# Mutating a minibinder against a Maricaulis response regulator receiver protein

The target was a response regulator receiver protein from Maricaulis.

Target sequence: MNMPRPARILLVEDNSGDEFLVRDAFERGRARHQLEVVRDGEAALDRLRGLGEHSEKQAPDLILLDLNLPKIDGRDVLKSVKTDKALASIPVLVLTTSSAQSDVTGCYSLHANAYLTKPFDALGYEEIVEAVENFWFATAVLPSQNPAPH

Starting binder sequence: MTKEEAEKLVRELLKFAAKNKTVFQFKIVFLLALQYVFGDKSEQLDDNKFAVLLDNGSVFEFEIDFEEVYKRLKAQ

Predicted starting complex, target first:
Amino acid sequence: MNMPRPARILLVEDNSGDEFLVRDAFERGRARHQLEVVRDGEAALDRLRGLGEHSEKQAPDLILLDLNLPKIDGRDVLKSVKTDKALASIPVLVLTTSSAQSDVTGCYSLHANAYLTKPFDALGYEEIVEAVENFWFATAVLPSQNPAPH
Amino acid sequence: MTKEEAEKLVRELLKFAAKNKTVFQFKIVFLLALQYVFGDKSEQLDDNKFAVLLDNGSVFEFEIDFEEVYKRLKAQ
Repeated sequence: MNMPRPARILLVEDNSGDEFLVRDAFERGRARHQLEVVRDGEAALDRLRGLGEHSEKQAPDLILLDLNLPKIDGRDVLKSVKTDKALASIPVLVLTTSSAQSDVTGCYSLHANAYLTKPFDALGYEEIVEAVENFWFATAVLPSQNPAPH
Repeated sequence: MTKEEAEKLVRELLKFAAKNKTVFQFKIVFLLALQYVFGDKSEQLDDNKFAVLLDNGSVFEFEIDFEEVYKRLKAQ
């Protein structure tokens, strides 16, 4: 049995402190992943669409998305991802400081997989990363989505 | 995919996700796994309600009380 490959994780986050907490949690985790960071919504969409300097990069397996981003807002990134047939099947986990009900409801109307308020500390981020790791390991035994095009 | 196949997959996803240490992680893993397995054929309608599009064009809707389901699955 082959070991699962490292997951390709795209973190969309402009705050260097929050980026550090996510990165530190992945580094302390049980599995190796490829964590890529973009710092605004425009860079996120360019990366996901394979434009410019991103033309040779593979699609991420999971997107960790902050809603509050410069240039293109995270809600618009989420909408673009979920309305683009080539990207819509990529799971998106929204990590943000907002807990307002209108933000939560808006994310469901855009088909976000989960909406999470950012934890207060490193332990909270470790809990999220452990769940991401458990999800990724599960893909080895789960049926793949849309496994056969016609 | 038939309704029976979708129901079985959803139950299997819940059982796998329940192996996590907290209901918070249970929910995250289930939500990510649902998207992975069903892709754009699945939709979350609200905090606890979901829909899966079946091969015959009908829609399988279901509801998950995550705290109750997690408790039951951890108790075996």

All structures and binding outcomes here were predicted by computer, not measured.

## Round 1: D47P

Binder loop residue D47, which lay against target Y108 and hydrogen-bonded to it, was changed to proline. The variant was predicted to bind far more weakly than the starting design, which remained the current lead.

P47 still touched Y108 but made no hydrogen bond, and binder Y36 lost contact with target S144. Proline restricts the backbone and may have strained the loop, although the contacts alone did not establish a cause.

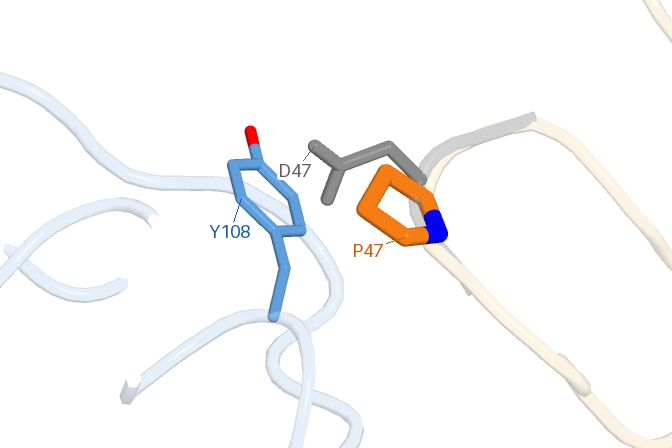
D47P beside target Y108, with the old binder laid onto the new pose (old side chain gray, new one orange, target residues blue). Dashes in these pictures mark polar contacts in a single prediction; only those that persist from model to model count as bonds in the text.

## Round 2: K21L + D47N

Two binder loop residues changed together: K21, which formed a salt bridge with target E130, and D47, the partner of target Y108. Predicted binding was greatly diminished, and the pair was discarded.

The variant could not be placed reliably on the target. Leucine cannot form a salt bridge, a plausible cost, but the effects of the two mutations could not be separated.

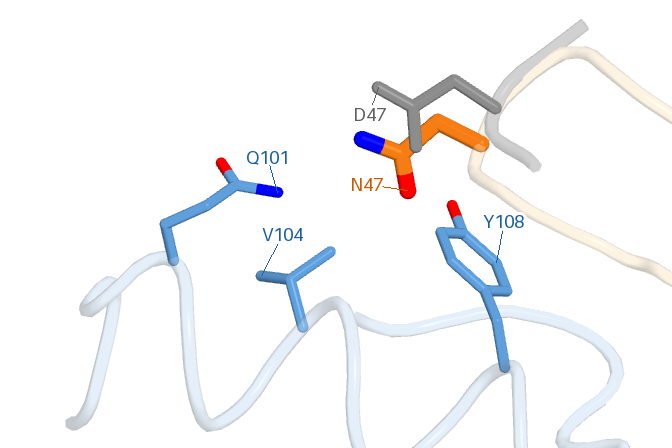
D47N near target Q101, V104 and Y108, with the variant laid onto the earlier design's pose.

## Round 3: F16Y

In the binder's first helix, F16 rested against target A138. Replacing it with tyrosine made the modelled binding neither tighter nor looser, so the current lead stood.

Y16 kept the A138 contact and also reached target V141, while binder D47 lost its packing against target Y108. The added hydroxyl was apparently tolerated without benefit.

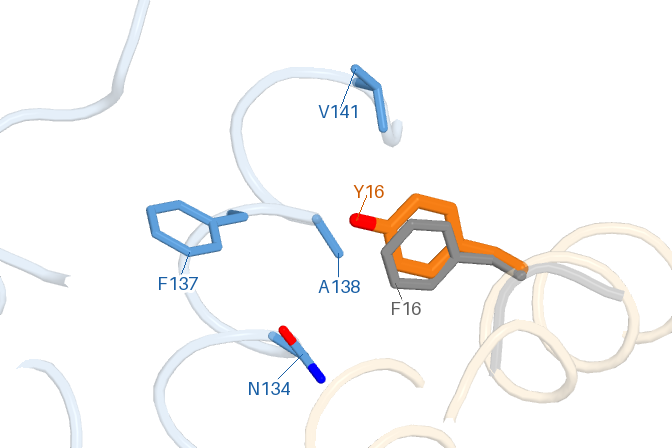
F16Y with target N134, F137, A138 and V141.

## Round 4: F16R

The same phenylalanine beside target A138 was next replaced by the long, positively charged arginine. Predicted binding moved downward, and the mutation was dropped.

R16 left A138 and only grazed target V141 and L142. Binder Y36 and V37 also lost their respective contacts with target L142 and P143. Arginine seemed to settle poorly on this nonpolar patch.

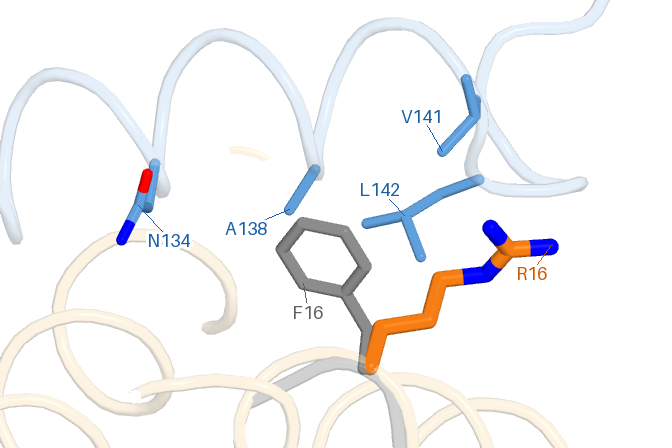
F16R with target N134, A138, V141 and L142.

## Round 5: F24L + G39P

F24, in the binder's second helix, contacted target L116, E127 and I128, while binder loop residue G39 only brushed target S89. With leucine and proline in their places, binding was expected to be stronger than the current lead's, and both mutations were carried forward.

L24 retained only E127, P39 lay against target Q145, and binder L13 lost contact with target L142. Proline may have steadied a flexible loop, or leucine may have fitted more easily than the ring. Neither was tested alone, so neither could take the credit.

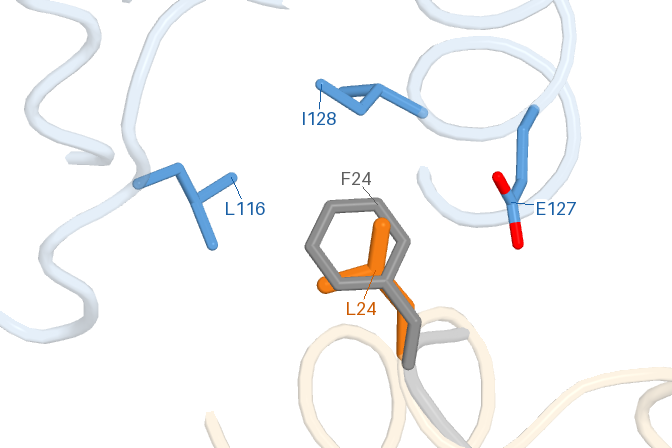
F24L with target L116, E127 and I128.

## Round 6: L31A + D40G

Binder L31, in the second helix, touched target N113 and A114, and loop residue D40 skimmed target A88 and S89. The variant that trimmed them to alanine and glycine was computed to be neither stronger nor weaker than the current lead, and was not kept.

A31 scarcely reached N113, and G40 had no consistent partner. Either the original side chains contributed little, or gains elsewhere compensated, including a hydrogen bond from binder Q44 to target Y108.

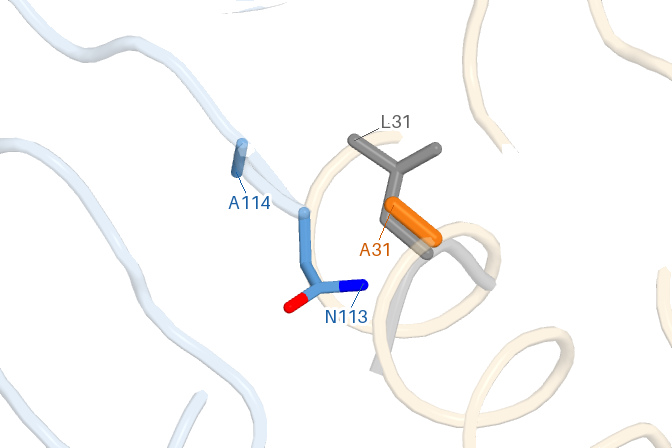
L31A with target N113 and A114.

## Round 7: A33I + D47P

Isoleucine replaced binder A33, a second-helix residue just within reach of target F135 and L142, and proline replaced D47, still hydrogen-bonded to target Y108. Predicted binding was preserved, and the current lead was unchanged.

I33 met target A138 and L142, while binder Y36 lost L142. P47 again touched Y108 without a hydrogen bond, so that bond did not appear essential. The contrast with round 1 suggested that the cost of proline depended on the rest of the binder.

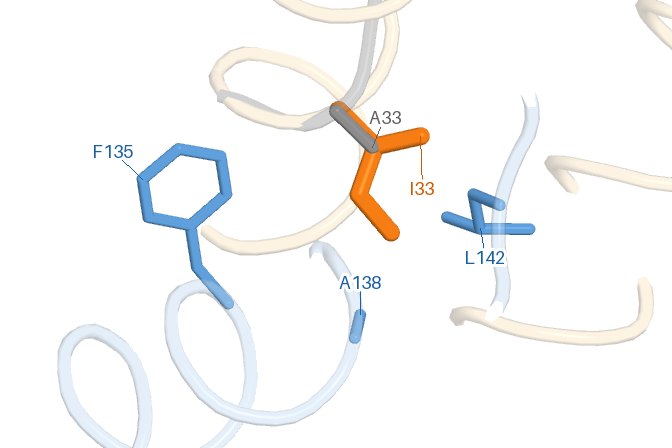
A33I with target F135, A138 and L142.

## Round 8: A33I

A33I was then made alone, enlarging the side chain that lightly touched target F135 and L142. The binder was predicted to hold neither more tightly nor more loosely than the current lead, so alanine stayed.

I33 made fuller contact with both residues, but binder V37 lost target P143. Extra bulk appeared to trade one contact for another, with no net benefit that could explain the tolerance of D47P in round 7.

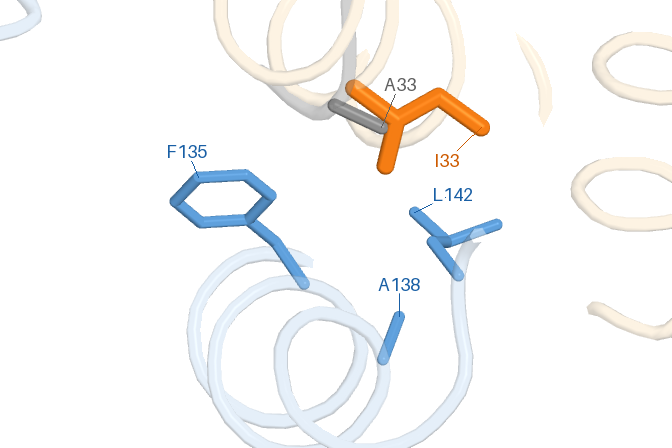
The single mutation A33I with target F135, A138 and L142.

## Round 9: Q44P

Q44, in the binder's first strand, lay against target Y108 and was changed to proline. The predicted direction of binding was upward, and this variant became the current lead.

P44 kept the Y108 contact. Elsewhere, binder F16 gained target L142, binder A33 gained target F135, and binder D46 hydrogen-bonded to target Q101, although packing against target N113 and P91 was reduced. Proline often disrupts strands, but here its rigid ring may have suited the tyrosine and subtly reseated the binder.

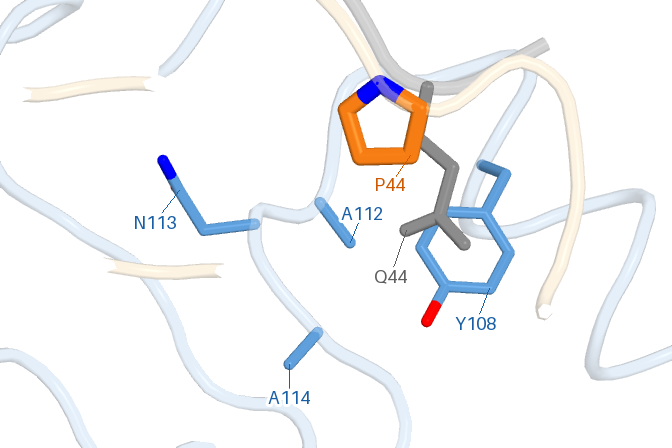
Q44P with target Y108, A112, N113 and A114.

## Round 10: Q25D

From the binder's second helix, Q25 hydrogen-bonded to target E130 and the backbone of target E127, and nestled against E127 and A131. For the aspartate variant, expected binding was far weaker than the current lead's, and glutamine was retained.

No dependable model of the complex emerged. Aspartate is shorter, lacks glutamine's hydrogen-bond-donating amide, and would bring a negative charge close to the target's glutamates. Lost bonds and repulsion were therefore both likely causes.

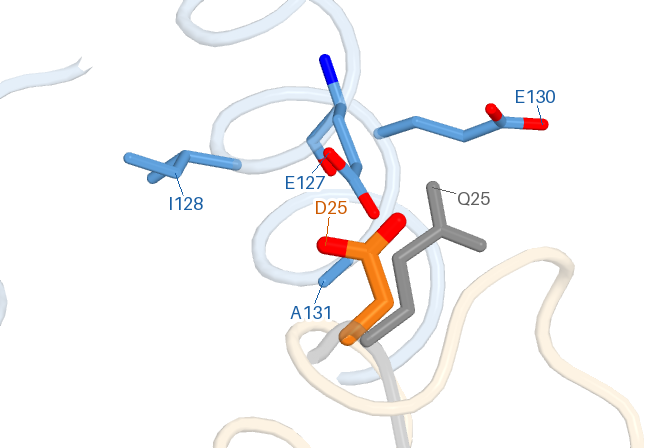
Q25D near target E127, I128, E130 and A131, with the variant laid onto the earlier design's pose.

## Round 11: F16E

Binder F16, now touching target A138 and L142, was replaced by glutamate. Built from the current lead, this variant was the stronger predicted binder and took its place.

E16 lay along target A138, V141 and L142. Binder N20 and V29 gained packing against target N134, and V29 also met target F135, which binder Y36 lost. No salt bridge appeared for E16. Its methylene groups may have covered the patch while leaving the carboxylate exposed to water.

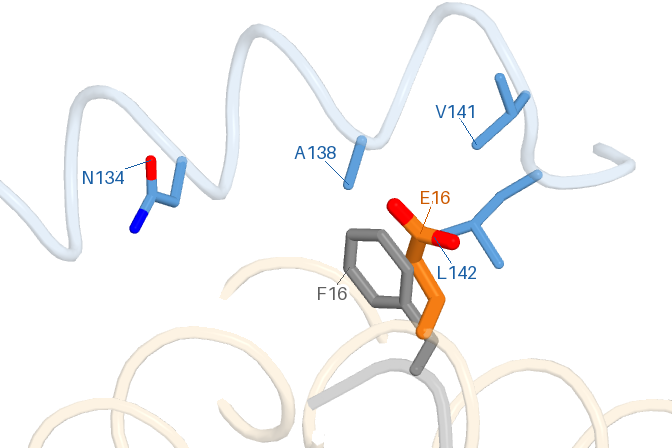
F16E with target N134, A138, V141 and L142.

## Round 12: I28T

I28, in the binder's second helix, sat against the nonpolar target residues L116, I128 and A131. Mutation to threonine sharply diminished predicted binding and was not kept.

T28 held only A131, and binder V37 lost a backbone hydrogen bond with target Q145. Threonine is branched like isoleucine but smaller and polar, so it probably left this hydrophobic site poorly filled.

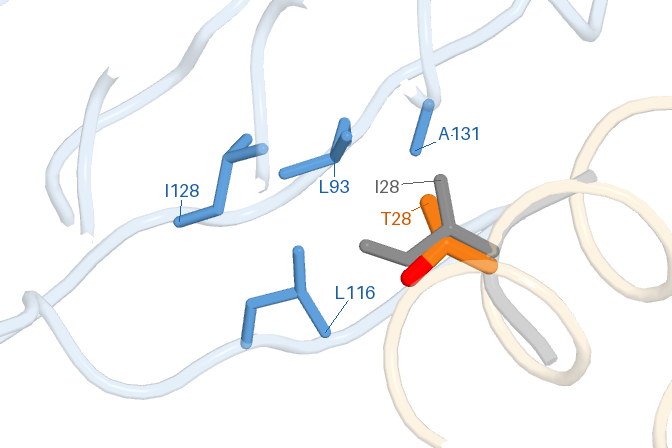
I28T with target L93, L116, I128 and A131.

## Round 13: D47P

In the current lead, binder D47 touched target Y108 without hydrogen-bonding to it. Proline in this setting was predicted to make a looser binder, so aspartate remained.

P47 kept the Y108 contact, but binder T22 lost packing against target E127, and the backbone of binder Y36 lost a hydrogen bond to target S144. With no Y108 hydrogen bond to lose, the penalty pointed to an effect on loop shape that varied with the surrounding sequence.

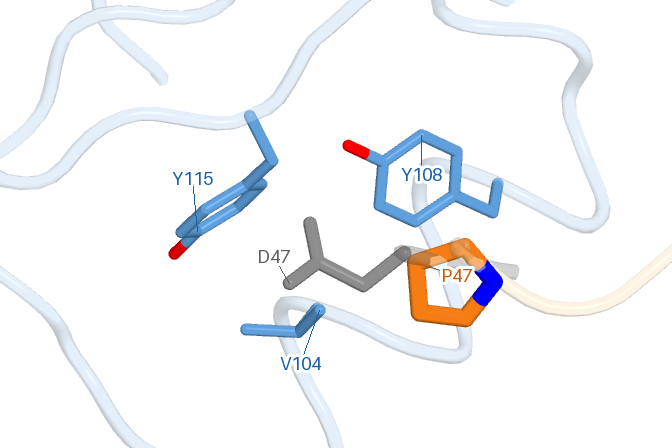
D47P with target V104, Y108 and Y115.

## Round 14: E16D

Binder E16, which spanned target A138, V141 and L142, was shortened to aspartate. Computed binding moved steeply downward, and glutamate was kept.

The variant's placement was too uncertain to read contacts from. Since both residues are acidic, charge alone could not explain the benefit of glutamate. Aspartate may have been too short for the patch, and it is also less favorable in a helix.

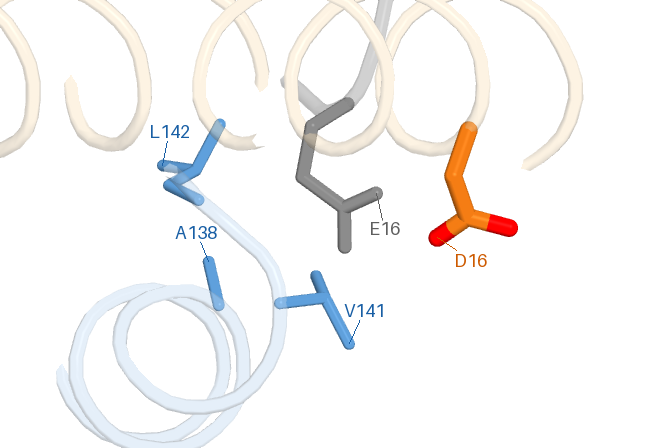
E16D near target A138, V141 and L142, with the variant laid onto the earlier design's pose.

## Round 15: E43Q

E43, in the binder's first strand, hydrogen-bonded to target H111. With glutamine there, binding was expected to be on par with that of the current lead, which was retained.

Q43 preserved the hydrogen bond and also leaned against H111, suggesting that this contact did not require a negative charge.

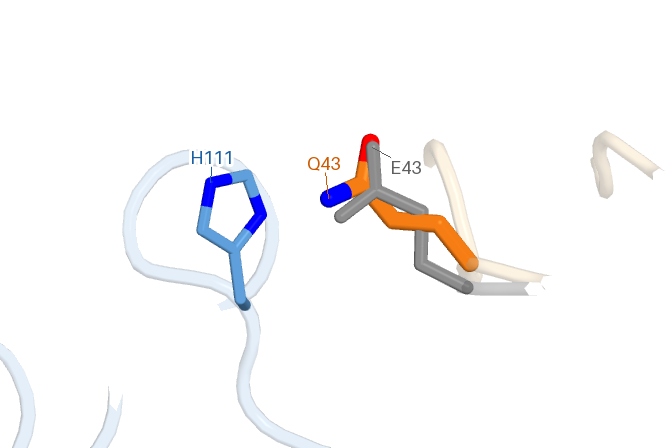
E43Q with target H111.

## Round 16: D46S

Binder D46, on the same strand, now made only glancing contact with target Q101, V104, T105 and Y108. The serine variant was predicted to be neither stronger nor weaker than the current lead and was not adopted.

S46 merely brushed Y108. The position probably contributed too little for the change to matter.

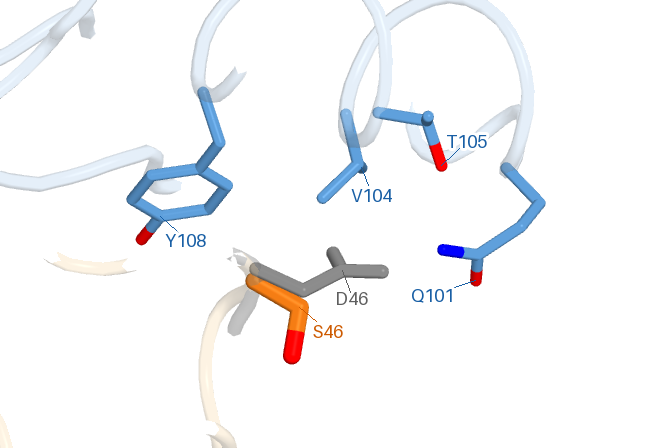
D46S with target Q101, V104, T105 and Y108.

## The final design: F16E + F24L + G39P + Q44P

The best design emerged in round 11. It was predicted to bind far better than the starting design, and its interface was modelled with confidence.

Final binder sequence: MTKEEAEKLVRELLKEAAKNKTVLQFKIVFLLALQYVFPDKSEPLDDNKFAVLLDNGSVFEFEIDFEEVYKRLKAQ

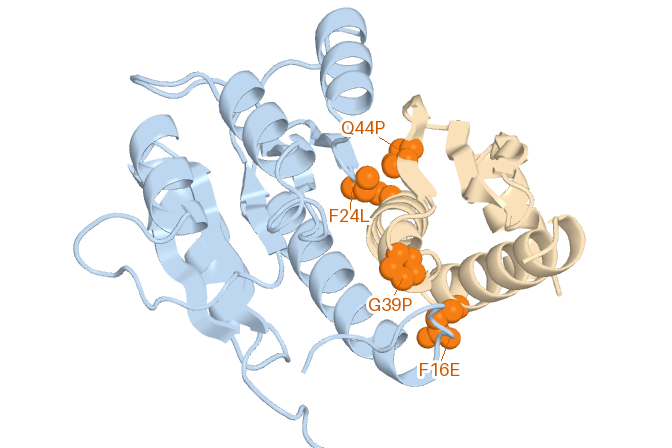
The final complex, with the target pale blue, the binder pale orange and the side chains that differ from the start as orange spheres.

## What the predictions favored

The binder's second helix carried the core of the interface. The predictions favored a hydrogen-bond donor, Q25, facing target E127 and E130, and a sizeable hydrophobic side chain, I28, against target L116, I128 and A131. Binder V29, L32, Q35, Y36 and V37 extended this surface but were never mutated.

Around that core, they favored glutamate at binder position 16, along target A138, V141 and L142, and proline at 44, against target Y108. Leucine at 24 and proline at 39 were favored as a pair. The changes tried at binder positions 31, 33, 40, 43 and 46 made little difference.

The binder substitutions to avoid, by these predictions, were aspartate at 25, threonine at 28, arginine or aspartate at 16, the combination K21L + D47N, and, in most settings tested, proline at 47.